# Antibody Fv variants against a ketosteroid isomerase-like protein

Target, a ketosteroid isomerase-like protein from Bacteroidota: MSTKELVEKYFDAIINGRFEEISMYQSPSYVRWISGEGSWPFGGFQDEQRMAQIFGIIRERFPDGLKITINSIIVEGNKAVVQIRNYAKRIDGRIYDNQIVFLITVENGLITEQKEFLDTIMVNELFCGTLT

Starting Fv (heavy chain H: and light chain L:, each numbered sequentially; target residues take no prefix): VH: DVQLQESGPSLVKPSQTLSLTCSVTGDSITTGYWSWIRKFPGNRLEYMGYVAFDGNTLYNPSLKSRISITRDTSKNQYYLDLNSVTTEDTATYYCANLKLDYWGQGTLVTVSA VL: DIVLTQSPATLSVTPGNSVSLSCRASQSVEYRLHWYQQKSHESPRLLIKYAKQLASGIPSRFSGSGSGTDFTLSINSVETEDFGMYFCQQFKSDLTTFGGGTKLEIK

Predicted structure:
Amino acid sequence: MSTKELVEKYFDAIINGRFEEISMYQSPSYVRWISGEGSWPFGGFQDEQRMAQIFGIIRERFPDGLKITINSIIVEGNKAVVQIRNYAKRIDGRIYDNQIVFLITVENGLITEQKEFLDTIMVNELFCGTLT
Amino acid sequence: DVQLQESGPSLVKPSQTLSLTCSVTGDSITTGYWSWIRKFPGNRLEYMGYVAFDGNTLYNPSLKSRISITRDTSKNQYYLDLNSVTTEDTATYYCANLKLDYWGQGTLVTVSA
Amino acid sequence: DIVLTQSPATLSVTPGNSVSLSCRASQSVEYRLHWYQQKSHESPRLLIKYAKQLASGIPSRFSGSGSGTDFTLSINSVETEDFGMYFCQQFKSDLTTFGGGTKLEIK
């Protein structure tokens, strides 16, 4: 499977919430990193507990879920850049609308690194700031 | 919340097969990677291997002819079989998830006549 | 196999003093290195993730540094509950490995 095919299937599974499939594409050395380490509570490398906290915030604050649109995919060798729009309406009517770039590394047909760069001001305010 | 629990015999005779079960709750073993680790009496940790979401395995080369890690997805359990044990296999055995941030409590297995 | 060498094997310290524990990898693991604490009769507890990121619930007196092949776990002002075993673990290769451990004991 080419790097492009793998990344397309991976993000298709993410968009459609097929969690079992998402895990199938991840290496045992898989890491997820989100920009803004030291700038907001969820910047830096993720683990199961941190990801559970993020999903809990999504359930509490964005009951209609996140709407993800893929804008472009650029592949060179074993790396890909994926641009998405991540849109959601918060329970208080505020809008989360973030343009996100992923840097993906693939080794041996599996995702080994997923770095995510986004508007940290917006995500910090809407996910971690006051509600109501 | 993910919880792992080892179960099996605490005493095994030399040359027999050591067989352990890990029961997983709070997550499905059809996602991710599921590990066995052991700690020898001298406090040395050894990663034994894993079974992946698709049933594929990776084994520590030092154990490769003796180890088998299998799973039963209907029970959400995975298993360790270690063949032809000797007293050198006496250890506390742990199951753990891929990132090793969830560990079972450990079970001491003594290999003795 | 990536070999992790921890030093010293044993470190005796008076509570209140600071210590540093070393982990050296036989080849680069980049940032794919975790530190664990294990007290007697307990399962290992994750302290530091990805060389330097403090795990949830771990006191700020613990810190990690380094990348590639040379890594350090530092404990500022050791407390009595900190005594026990400390392990580094790499997950760069398909086969994860642990260091031999450092025993932190009261002087």
């Amino acid at each position: 499977m080419s790097t492009k095919e793998l990344v397309e299937k991976y993000f298709d599974a993410i968009i459609n919430g097929r969690f079992e499939e998402i895990s199938m594409y991840q290496s045992p050395s898989y890491v997820r990193w989100i920009s803004g380490e030291g700038s907001w509570p969820f910047g830096g490398f993720q683990d199961e507990q941190r990801m559970a906290q993020i999903f809990g915030i999504i359930r509490e604050r964005f009951p209609d879920g996140l709407k993800i649109t893929i804008n472009s995919i650029i592949v060179e060798g074993n790396k890909a850049v994926v641009q998405i729009r991540n849109y959601a309406k918060r329970i208080d009517g505020r809008i989360y609308d973030n343009q996100i770039v992923f840097l993906i590394t693939v080794e041996n047909g599996l995702i080994t690194e997923q770095k995510e760069f986004l508007d940290t001001i917006m995500v910090n305010e809407l996910f971690c700031g006051t509600l109501t | 919340d993910v919880q792992l629990q080892e179960s099996g015999p605490s005493l095994v005779k030399p040359s027999q097969t050591l067989s352990l079960t890990c029961s997983v709750t709070g997550d499905s073993i059809t996602t991710g990677y599921w590990s066995w680790i052991r700690k020898f009496p001298g406090n040395r940790l050894e990663y034994m291997g894993y079974v992946a979401f698709d049933g594929n395995t990776l084994y520590n080369p030092s154990l490769k002819s003796r180890i088998s890690i299998t799973r039963d997805t209907s029970k959400n359990q995975y298993y360790l079989d270690l063949n032809s044990v000797t007293t050198e296999d006496t250890a506390t055995y742990y199951c753990a998830n891929l990132k090793l941030d969830y560990w079972g409590q450990g079970t001491l297995v003594t290999v003795s006549a | 196999d990536i070999v992790l060498t921890q030093s010293p094997a044993t470190l005796s310290v008076t509570p209140g003093n600071s210590v540093s524990l070393s982990c050296r990898a036989s080849q680069s693991v980049e940032y794919r290195l975790h530190w664990y604490q294990q007290k007697s009769h307990e399962s290992p507890r994750l302290l530091i993730k990805y060389a330097k990121q403090l795990a949830s619930g771990i006191p700020s007196r613990f810190s990690g540094s380094g990348s590639g092949t040379d890594f350090t776990l530092s404990i500022n002002s050791v407390e009595t509950e900190d005594f026990g075993m400390y392990f580094c673990q790499q997950f760069k290769s398909d086969l994860t490995t642990f260091g031999g451990g450092t025993k932190l004991e009261i002087k």

All structures and effects here are computed rather than measured, with each effect drawn from a comparison of predicted interfaces.

## L:K49Q

As far as binding the target goes, L:K49Q is predicted to be beneficial. The framework lysine forms a salt bridge with D47 in a target loop, and glutamine replaces this with a neutral hydrogen bond. H:D101 also comes to rest against E48 and hydrogen bonds to its backbone. The salt bridge is evidently dispensable, and the shorter side chain may let neighbouring residues settle more closely. This variant becomes the working design.

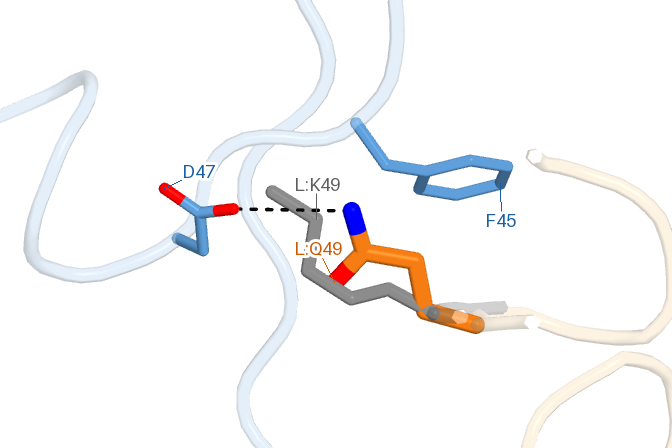
L:K49Q beside F45 and D47, with the old side chain in gray, the new one in orange and target residues in blue. Each close-up shows one of several predicted models, with close polar atoms joined by dashes; the description keeps to bonds found in a majority of the models.

## H:Y33H

The predicted verdict on H:Y33H is greatly reduced binding. In CDR-H1, the tyrosine lies against S27 and P28 and hydrogen bonds to the backbone of Q26. Histidine only grazes Q26, and H:K99 loses its hydrogen bond to the Y30 backbone. The smaller ring probably cannot cover this target loop or reach its backbone. The tyrosine stays.

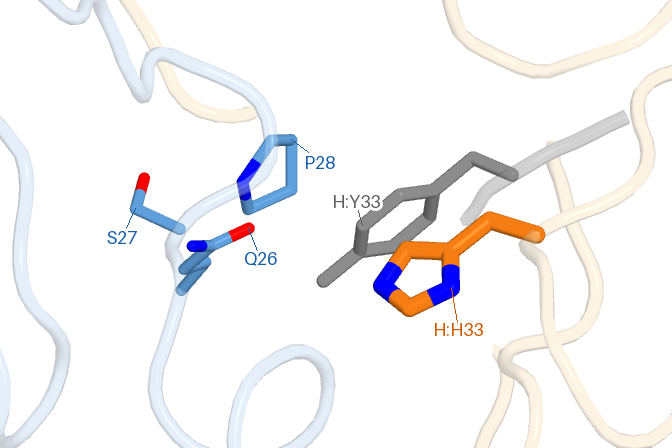
H:Y33H with target residues Q26, S27 and P28.

## L:Q53E

Carrying L:Q53E, the modelled complex appears much less stable than that of the working design. The CDR-L2 glutamine rests on F45 and hydrogen bonds to its backbone. Glutamate keeps that bond and adds a salt bridge to R50, but it loses the packing and puts a negative charge near E37. The H:K99 bond to Y30 and the H:D101 contacts with E48 also disappear. Repulsion and poorer packing plausibly outweigh the new ion pair, and the change is dropped.

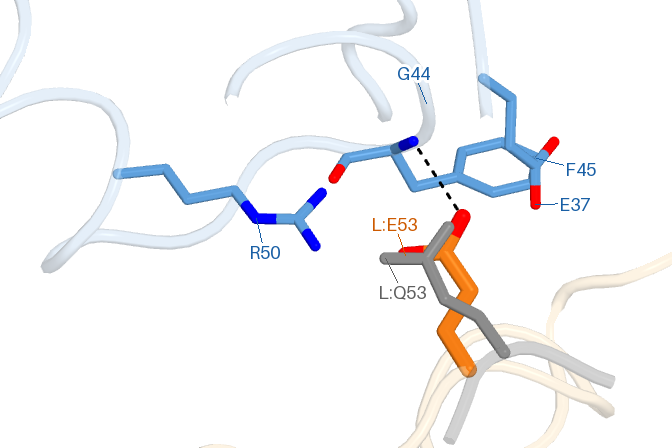
L:Q53E with target residues E37, G44, F45 and R50.

## L:Y31R

L:Y31R likely gives a better binder than the working design, according to the prediction. The CDR-L1 tyrosine packs against V31 and F45 and hydrogen bonds to E113. Arginine keeps only the F45 contact and forms a salt bridge with E37. Elsewhere, a like-charge approach of H:D27 to E48 goes away, as do the H:F53 contact with S23 and the H:D101 bond to E48. Both the ion pair and the relieved repulsion could contribute. The change is carried forward.

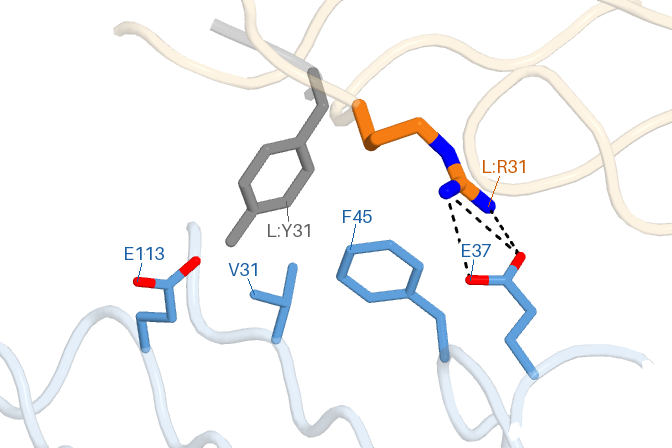
L:Y31R with target residues V31, E37, F45 and E113.

## L:R32N

Relative to the working design, L:R32N seems to strongly disfavor complex formation in the model. This CDR-L1 arginine hydrogen bonds to the backbones of S29 and T112 while lying against V31. With asparagine, the binder cannot be placed reliably on the target, so its contacts are unknown. Asparagine is presumably too short to span the same groups. The arginine is retained.

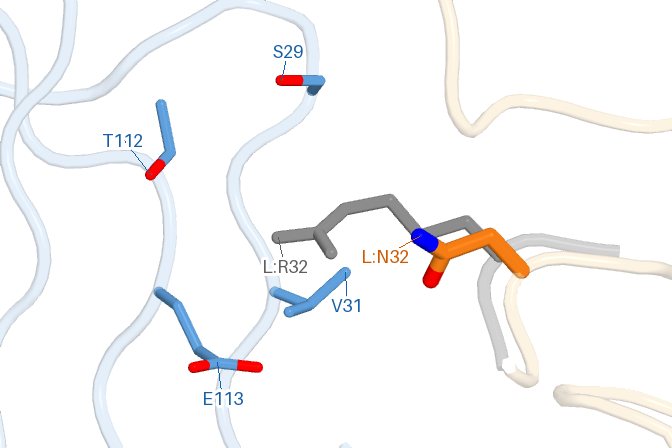
L:R32N with target residues S29, V31, T112 and E113.

## H:L100R

For target binding, H:L100R is expected to be beneficial. The CDR-H3 leucine has no consistent contact with the target, whereas arginine lies against E48 in a target helix. Nearby, H:K99 gains a hydrogen bond to the P28 backbone and H:L98 lets go of P28. No salt bridge to E48 is modelled, so the gain may come from added contact, general charge complementarity or a small shift of the loop. The change joins the working design.

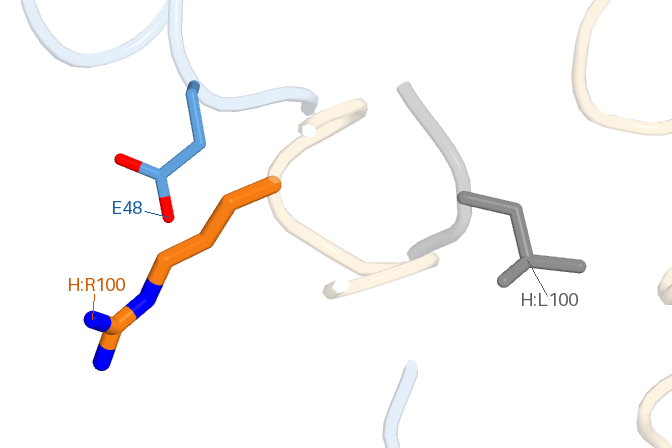
H:L100R near target residue E48, with the old binder laid onto the new pose.

## L:R31Y

The computed verdict on L:R31Y is essentially unchanged binding. Restoring tyrosine gives up the E37 salt bridge, keeps the F45 contact and recovers the V31 packing and E113 hydrogen bond. H:D27 again sits near the like-charged E48. The earlier advantage of arginine does not show now that H:R100 is present, which suggests it depends on context, though the contacts do not say why. The working design keeps arginine.

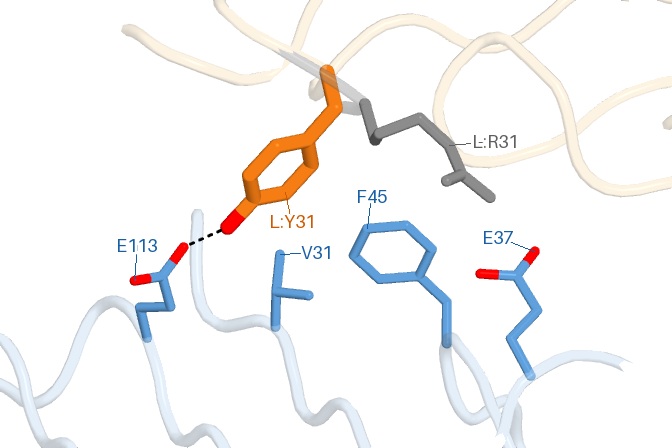
L:R31Y with target residues V31, E37, F45 and E113.

## L:R32Y

With L:R32Y, the predicted complex appears far less stable than that of the working design. Tyrosine packs against V31 and F45 and hydrogen bonds to E113, but the arginine's bonds to the S29 and T112 backbones are gone. So are the contacts of L:F91 with S29, H:T31 with E20 and H:K99 with P28. Together with the asparagine result, this suggests that arginine's reach and backbone bonding anchor the pose in a way that bulk alone cannot. The change is not kept.

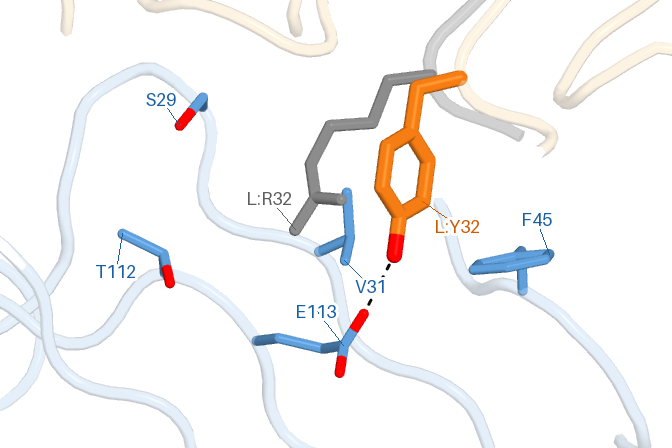
L:R32Y with target residues S29, V31, F45, T112 and E113.

## H:F53W

H:F53W yields a binder predicted to be on par with the working design. Phenylalanine and tryptophan at this CDR-H2 position both rest on M24 in a target helix. The larger ring finds no new partner, so phenylalanine probably already covers the useful surface, and it stays.

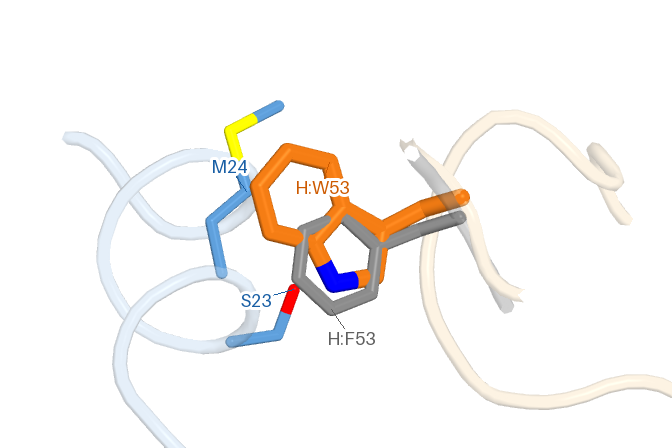
H:F53W with target residues S23 and M24.

## H:T31K

Compared with the working design, H:T31K seems to leave predicted complex formation unaffected. The CDR-H1 threonine touches E20, and lysine does the same without forming a salt bridge. H:K99 loses its bond to the P28 backbone. Placing a positive charge beside an acid is apparently not enough here, and threonine is retained.

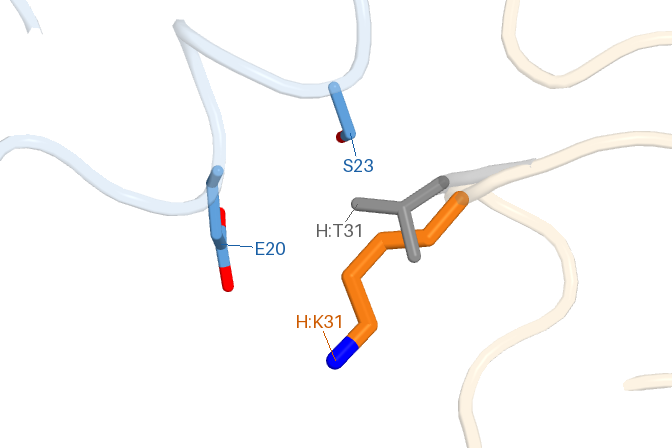
H:T31K with target residues E20 and S23.

## H:T31S

As far as predicted binding goes, H:T31S is neutral. Serine, which lacks the threonine methyl group, loses the E20 contact and only brushes S23. The H:K99 bond to P28 again disappears. Since longer and shorter side chains fare alike, this position probably contributes little. The working design is unchanged.

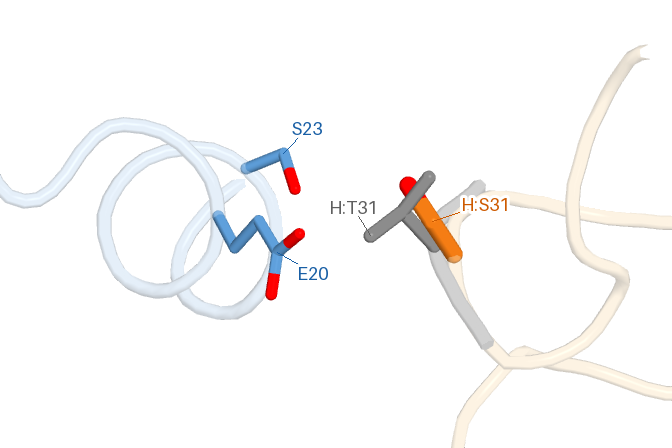
H:T31S with target residues E20 and S23.

## H:Y33F

The verdict on H:Y33F is reduced binding in the model. Phenylalanine preserves the packing on S27 and P28 but has no hydroxyl to bond with the Q26 backbone. The penalty is smaller than with histidine, which suggests that the ring and the hydroxyl each contribute. Tyrosine stays.

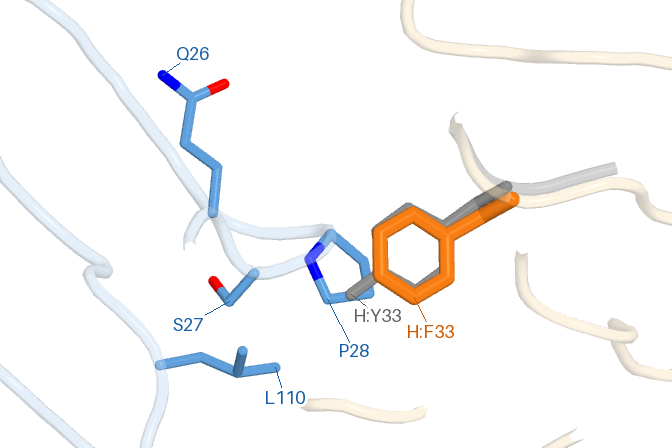
H:Y33F with target residues Q26, S27, P28 and L110.

## L:Q53M

Carrying L:Q53M, the computed complex appears less stable than that of the working design. Methionine packs against F45 and R50 but cannot make the glutamine's hydrogen bond to the F45 backbone, and H:K99 loses its bond to P28. Given the glutamate result, the site seems to prefer an uncharged side chain that both packs and hydrogen bonds. Glutamine is kept.

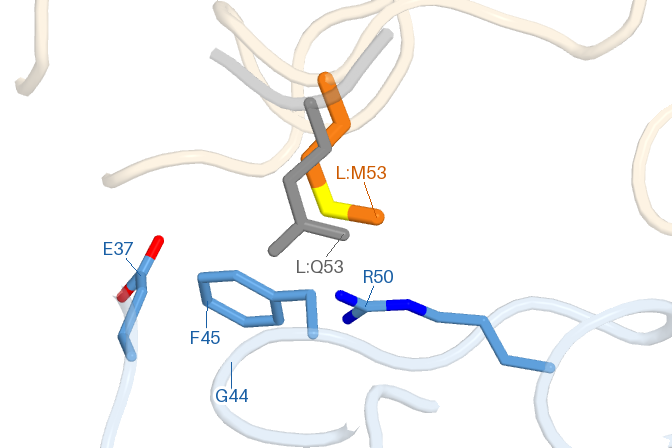
L:Q53M with target residues E37, G44, F45 and R50.

## H:Y33K

H:Y33K is predicted to make a much poorer binder than the working design. Lysine loses the Q26 bond and the S27 packing, and makes only glancing contact with P28. The effects spread: H:Y50 leaves P28, H:F53 leaves M24 and H:T31 leaves E20. A new salt bridge between H:R100 and E48 does not compensate. A flexible, charged chain probably cannot replace the flat ring that seats this side of the interface. The change is discarded.

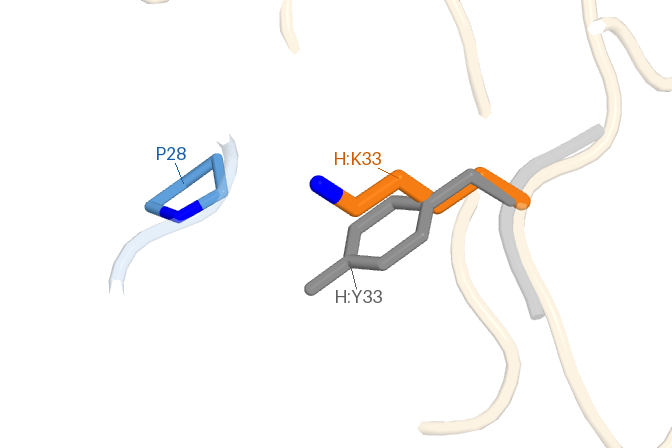
H:Y33K near target residue P28, with the old binder laid onto the new pose.

## L:Y50F

Relative to the working design, L:Y50F seems to leave modelled complex formation unaffected. The CDR-L2 tyrosine packs against V31 and F45 and hydrogen bonds to the Q46 backbone. Phenylalanine keeps the packing and simply rests against Q46. Unlike at H:Y33, the hydroxyl appears dispensable. With no gain, tyrosine remains.

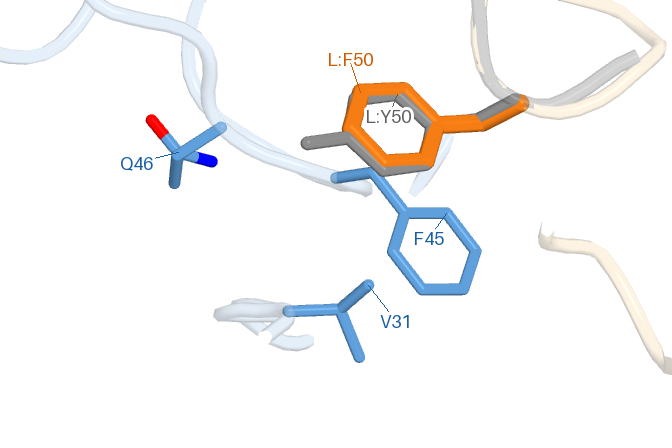
L:Y50F with target residues V31, F45 and Q46.

## The resulting design

The best design combines L:K49Q, L:Y31R and H:L100R. It is predicted to bind far better than the starting Fv, and its interface is modelled with confidence.

Final sequence: VH: DVQLQESGPSLVKPSQTLSLTCSVTGDSITTGYWSWIRKFPGNRLEYMGYVAFDGNTLYNPSLKSRISITRDTSKNQYYLDLNSVTTEDTATYYCANLKRDYWGQGTLVTVSA VL: DIVLTQSPATLSVTPGNSVSLSCRASQSVERRLHWYQQKSHESPRLLIQYAKQLASGIPSRFSGSGSGTDFTLSINSVETEDFGMYFCQQFKSDLTTFGGGTKLEIK

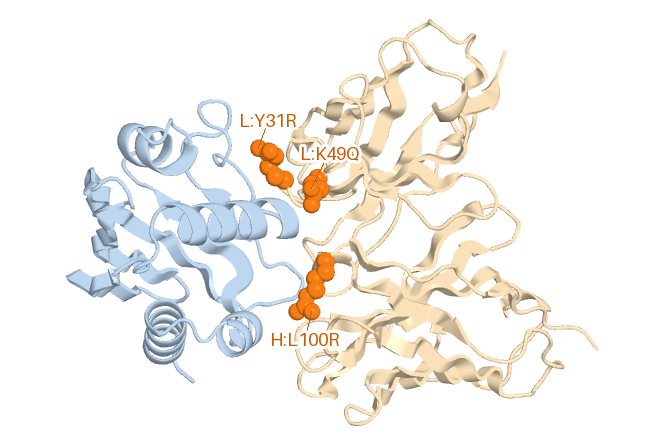
The whole final complex, with the target in pale blue, the binder in pale orange and the side chains that differ from the start as orange spheres.

## What this target wants from a binder

The predictions favor a binder that pairs snug packing with hydrogen bonds to the target's backbone. H:33 needs tyrosine, with its ring on S27 and P28 and its hydroxyl at Q26. L:32 needs arginine to reach S29 and T112, and L:53 does best with neutral glutamine against F45. Aromatic side chains also cover M24 from H:53 and the V31 and F45 patch from L:50, where similar rings serve equally well.

Near the target's acidic residues, the predictions favor glutamine over lysine at L:49, beside D47, and arginine over leucine at H:100, against E48. L:31 accepts arginine or tyrosine once H:R100 is present, and H:31 tolerates both substitutions tried.

The models argue against placing an acid at L:53 near E37, replacing the ring at H:33 with a smaller or flexible side chain, and trading the backbone bonds of L:32 or L:53 for extra packing. A new salt bridge alone is a poor guide to predicted binding, since it can come at the cost of these anchoring contacts.